Reshaping a nanobody interface on nascent polypeptide-associated complex protein

The nanobody covers a methionine-rich surface of nascent polypeptide-associated complex protein, formed by a helix, the loop before it and neighboring strands. Every structure and every effect on binding described here comes from calculation, with nothing measured in an experiment.

Target sequence: MFPGMGNVDPKKMQQLMKKLNMNVKGIDAEEVIIRCKDKDIRITRPEIMVTNMMGRDVYQISGQVSESSKGANEDDIKMVMEQTGKDRETVARKLEELNNDLARAIMELKEK

Starting nanobody: EVQLVESGGGLVKPGGSLRLSCAASGFRSAFAQNFWFRQAPGKEREFVSAILPLGIIKYADSVKGRFTISRDNAKNSLYLQMNSLRAEDTAVYYCVTFVYRGTTGFAYWGQGTLVTVSS

Computed backbone of the complex, before any changes:
């Protein structure tokens, strides 16, 4: 048996940490997703530790980070602008509402 | 696997200073919680100091103001600066690392280093 590995009951250690007002726990997760207005941030193979500090949980997360954009591509925006005469902001908002369905966006923006 | 090796113990006069080091090797965690414990002859192990990943530091009342815990993550090392040493500080000092793997906690203890404070 290696010194320190499995030799001390982890529950006794956690009890000591509670006695010292050091409330910490781990989370077993496959990924963390942070959903932002303009993008998603994805963290894979995360290591997650939660510390309760004065009644608030603080999450510390480490892992492999990637990001994905949520916006319509610029070529599609330009095509809808050309077909409808609408400005970029109007077209981008419509495409976002319709999950980038170009045909529906053109049809709906032309309806007036 | 995880190994913790303490060093820096020795004989020192009351009022003196020592710096303990703990080198960690093997398994690494971004969020390891690091501790110093000590055990005086004929007594149970007692908490000395802790440092958490957020930089939260705790000391036993008996060592506050005299001991300073620090950590060098690049060297994977933990330190205890002990000043104004007293006979009561005589003990074997242990380095401890606690980590979570998912929801399961693991504690790793070093072999200890002896500190003797004597005239």

Residues are numbered sequentially along each chain, without an antibody numbering scheme. Each variant is made from the best design so far and compared with it.

The first variant combines S29H and F98L. In CDR1, S29 hydrogen-bonds to target E47, while F98 in CDR3 rests against M13 and M17 of the target helix. Predicted affinity falls. Histidine loses the hydrogen bond, and the smaller leucine only grazes the methionines, so either loss could be responsible.

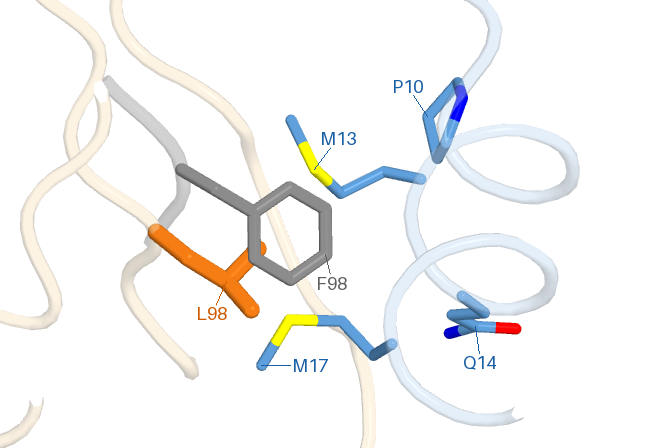
F98L is shown near target M13 and M17, with the old side chain gray, the new one orange and target residues blue. Dashes in these pictures mark polar contacts in a single prediction; a bond that most other predictions lack is treated as absent in the text.

Next come K58S and R101K. K58 in CDR2 lies against target M22, and R101 in CDR3 forms a salt bridge with target E47. Predicted binding is about unchanged, so neither is kept. Serine hardly reaches the target and lysine finds no stable partner, suggesting that both original contacts are dispensable.

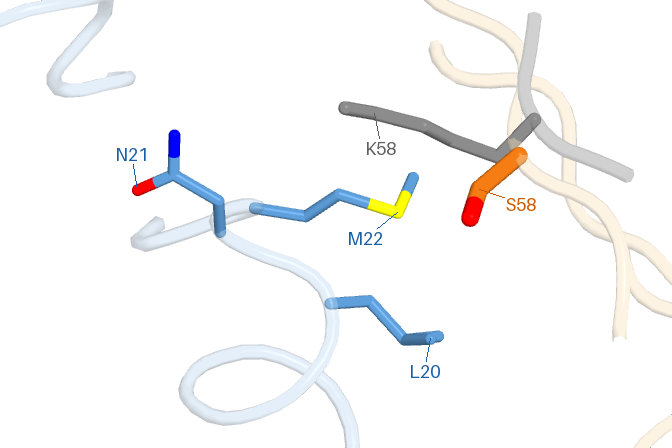
K58S is shown beside target L20, N21 and M22.

Q33W, G102Q and Y108W alter a CDR1 contact with target M49, a CDR3 glycine skimming target G26 to D28, and a CDR3 contact with target G4 and M5. The calculation strongly disfavors this variant. It cannot be placed reliably on the target, so crowding by the larger side chains is only a guess.

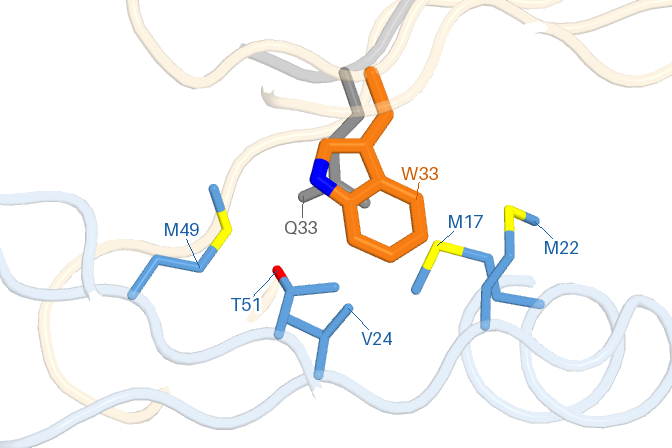
Q33W is shown among target M17, M22, V24 and M49.

Another variant joins L52I and I56W in CDR2 with G102D. The original L52 touches target M22, I56 touches target M53, and G102 lies near target D28. It is predicted to bind worse. Its binding position is uncertain, leaving no contacts to explain why.

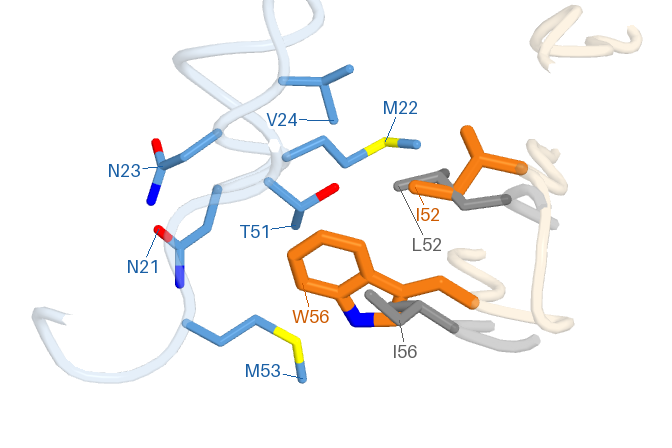
I56W and L52I are shown near target M22, V24 and M53.

F31H is paired with G102M at that same glycine. F31 in CDR1 spreads across the target strands, touching E47, M49, Q60, I61 and S62. Predicted affinity falls sharply. No dependable arrangement emerges, though a more polar ring may suit this broad contact poorly.

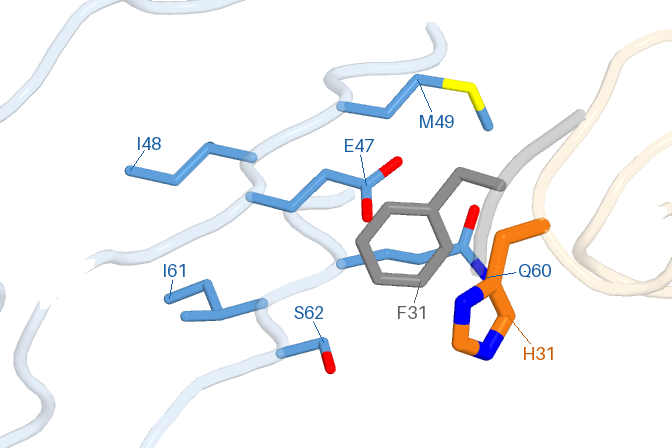
F31H is shown near target E47, M49 and Q60, with the variant laid onto the earlier design's pose.

A30H, F31S and F35Y all lie in CDR1. Beside F31 and its strand contacts, the A30 backbone hydrogen-bonds to target E47, while F35 meets target M13 and M17. The calculation disfavors the combination. Serine removes a ring and tyrosine adds a hydroxyl at a nonpolar contact, but without a trustworthy complex the cause remains open.

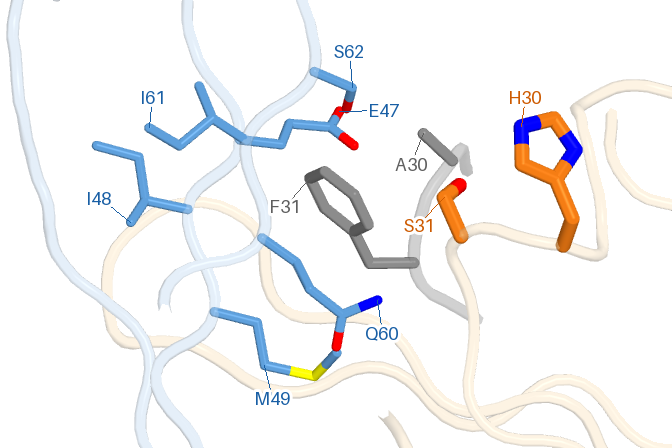
F31S and A30H are shown beside target E47, M49 and Q60.

L54E and A107Q replace a CDR2 leucine nestled against target T51, V58 and Q60, and a CDR3 alanine brushing target M5, G6 and V8. The variant is predicted to bind worse. Its placement is unresolved, although burying a charge where leucine sat could be costly.

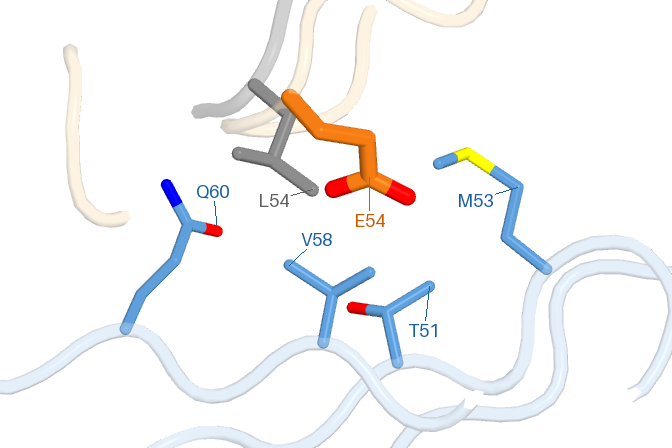
L54E is shown with target T51, M53, V58 and Q60.

S29T, A50G and T103D change the serine bonded to target E47, a CDR2 alanine against target M22, and a CDR3 threonine just reaching target G26 and D28. Predicted affinity drops. The hydrogen bond disappears, glycine scarcely meets M22, and binder F31 loses contact with E47. The new aspartate sits against target D28, so repulsion between like charges may add to these losses.

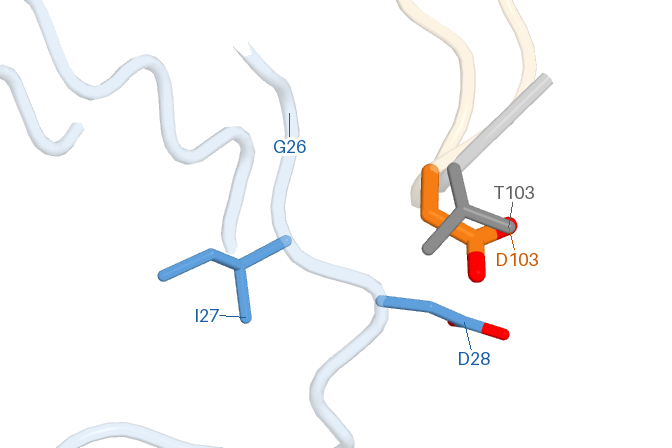
T103D is shown next to target G26, I27 and D28.

Still on the starting design, P53E and I56L change CDR2 residues that touch target M49 and M53, respectively. This variant is predicted to bind better, and both substitutions carry forward. Glutamate lies against target M49 and Q60, while leucine only brushes target N21 and M22. Target E47 gains contact with binder A30 but loses its bond to S29. These mixed changes do not clearly explain the gain.

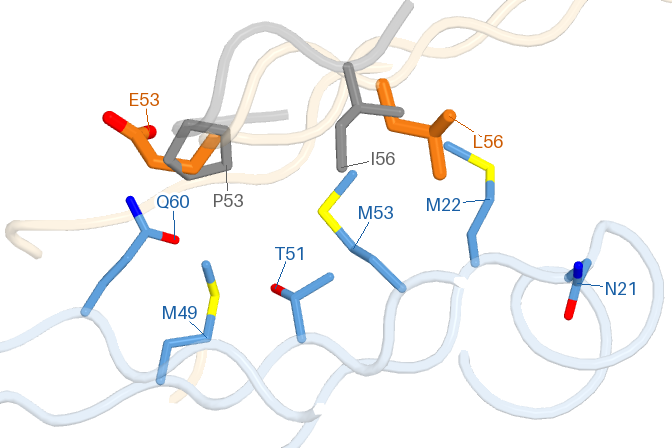
P53E and I56L are shown with target M22, M49, M53 and Q60.

E53A then replaces that glutamate, together with Y100F in CDR3. Y100 lies along target V24, K25 and G26 and hydrogen-bonds to target Q14 and the V24 backbone. Predicted affinity rises, making this the best design so far. Alanine makes little contact, and binder S29 regains its bond to target E47. Phenylalanine gives up the tyrosine's hydrogen bonds, keeps its other contacts and also presses against target Q14 and M49. Those bonds may not repay the cost of taking a hydroxyl out of water, though E53A could also contribute.

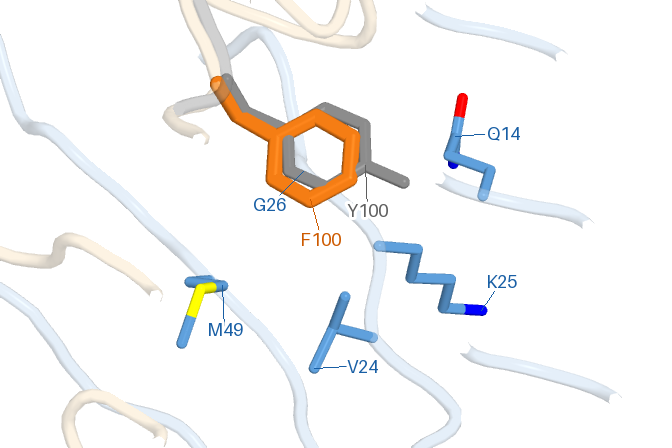
Y100F is shown among target Q14, V24, K25, G26 and M49.

The next variant carries F31Q, L52W and Y108T. F31 spans the target strands, L52 touches target M22, and Y108 by now has no lasting partner. It is predicted to bind much worse. Glutamine hydrogen-bonds to the backbone of target E47 and Q60 but leaves I61 and S62, while tryptophan reaches target M22, V24 and T51. Binder S29 and A30 lose their bonds to E47, and L54 loses T51, so the new contacts may displace more useful ones.

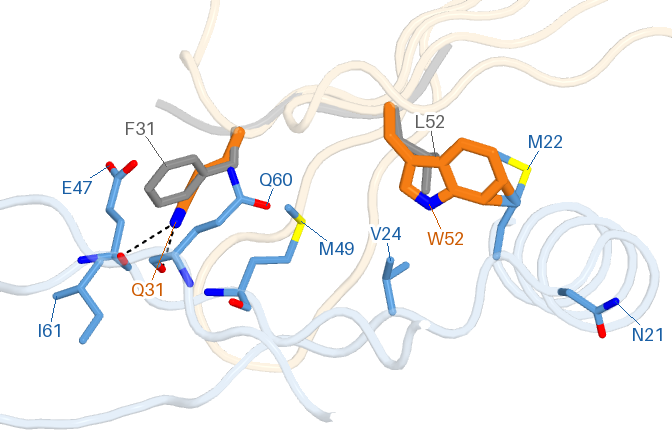
F31Q and L52W are shown with target M22, V24, E47, M49 and Q60.

A50M, L52N and A107V follow. A50 and L52 both touch target M22, and A107 now grazes target V8 and M13. The calculation favors this variant, and all three are kept. Methionine extends across target M17, L20 and M22, asparagine retains M22, and valine settles against target P10 and M13. The backbone of binder A53 also gains a hydrogen bond to target Q60. Fuller nonpolar coverage of the helix is a plausible reason, though no substitution is tested alone.

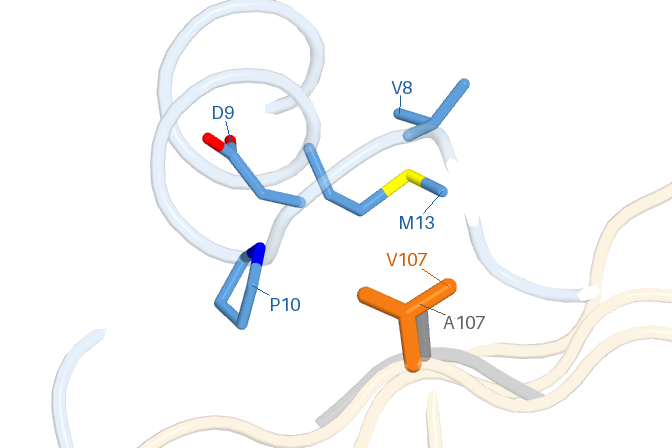
A107V is shown near target V8, D9, P10 and M13.

M50A, F100Y and V107A restore three starting residues. M50 and V107 cover the target helix, and F100 touches target V24 to G26 and M49. Predicted affinity falls steeply. Both alanines cover less of the target, and tyrosine recovers its hydrogen bonds but loses M49. The bond from binder A53 to target Q60 also goes. Together, these losses probably outweigh the restored bonds.

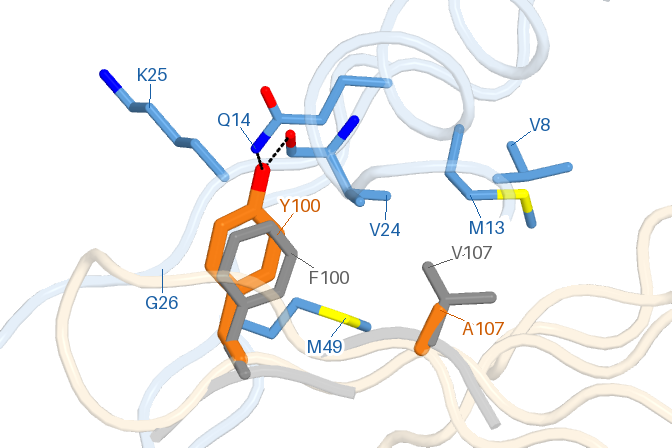
F100Y and V107A are shown with target V8, M13, Q14, V24 and M49.

F31L and Q33V change the ring across the target strands and a glutamine now touching target M17 and M49. Predicted binding stays about level, and neither is adopted. Leucine contacts target E47, I48, Q60 and S62, while valine keeps the glutamine's partners. A sizable aliphatic side chain thus seems able to replace the ring, at least in this pairing.

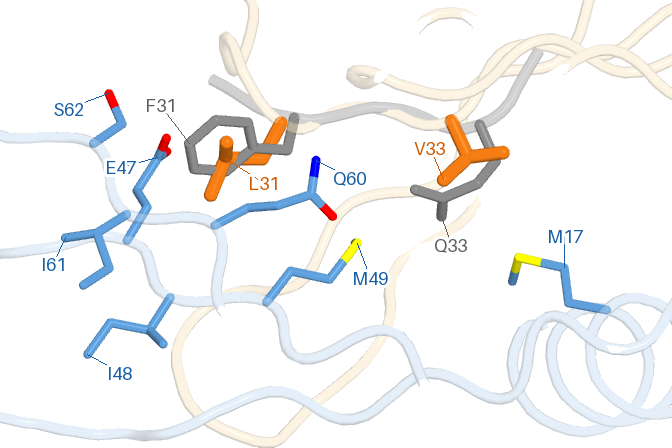
F31L and Q33V are shown beside target M17, E47, M49 and Q60.

A53G is combined with F100Y. The A53 backbone bonds to target Q60, and F100 rests on target V24 to G26 and M49. The variant is strongly disfavored by the calculation. Glycine loses the bond, and tyrosine again trades M49 for hydrogen bonds. New CDR3 contacts with target G6 and N7 apparently do not compensate. Either the hydroxyl or a more flexible CDR2 could be responsible.

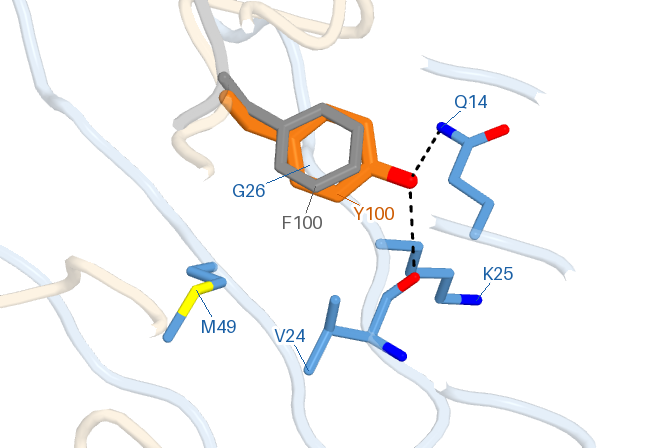
F100Y is shown against target Q14, V24, K25, G26 and M49.

Q33V and F100Y alter two residues that share target M49, with Q33 also meeting target M17 and F100 the stretch from V24 to G26. This variant is predicted to bind far worse. Valine keeps only M17, while binder M50 loses M17 and A53 loses its bond to target Q60. Tyrosine forms its hydrogen bonds and this time retains M49, so losing that contact cannot be the whole explanation. Because Q33V is tolerated alongside F31L, the hydroxyl is the likelier cause.

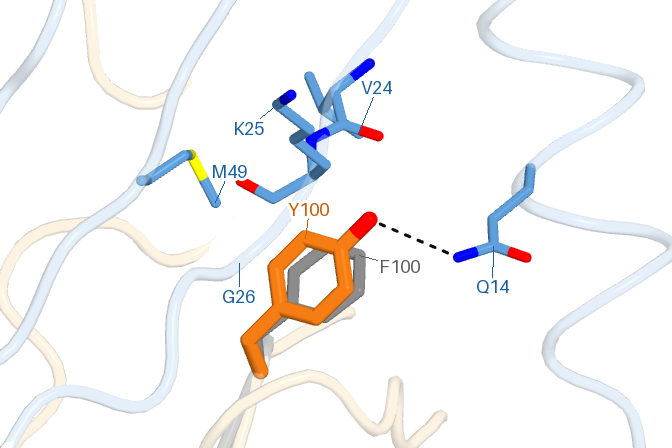
F100Y is shown with target Q14, V24 to G26, and M49.

The best design overall carries A50M, L52N, P53A, I56L, Y100F and A107V. It is predicted to bind far better than the start, with moderate confidence in its modelled interface.

Final nanobody: EVQLVESGGGLVKPGGSLRLSCAASGFRSAFAQNFWFRQAPGKEREFVSMINALGLIKYADSVKGRFTISRDNAKNSLYLQMNSLRAEDTAVYYCVTFVFRGTTGFVYWGQGTLVTVSS

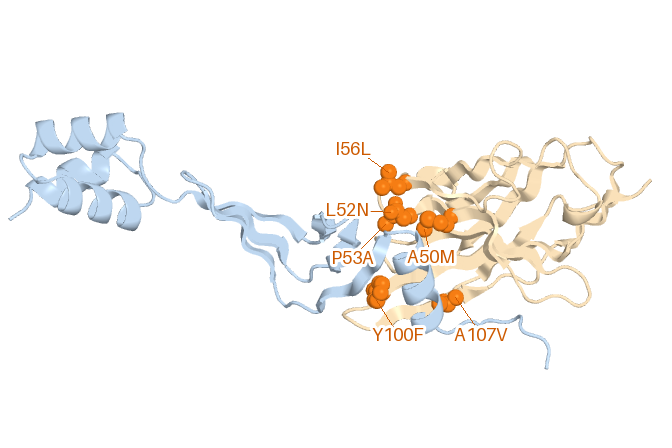
The whole final complex is shown with the target pale blue, the binder pale orange and side chains that differ from the start as orange spheres.

On this target, the predictions favor broad nonpolar coverage. Binder F35, F37, F47 and F98 lie against the helix, joined by methionine at position 50 and valine at 107 in place of alanines. Across the strands, the preference is for a large hydrophobic residue at binder position 31, leucine at 54 and phenylalanine at 100, supported by backbone hydrogen bonds from 30 and 53. Disfavored variants put polar residues at 31, restore the hydroxyl at 100, shrink 50 or 98, or place an acid at 54 or beside target D28. Since the substitutions come in groups, each preference is an inference, but together they suggest that extra hydrogen bonds are a poor trade for close hydrophobic contact here.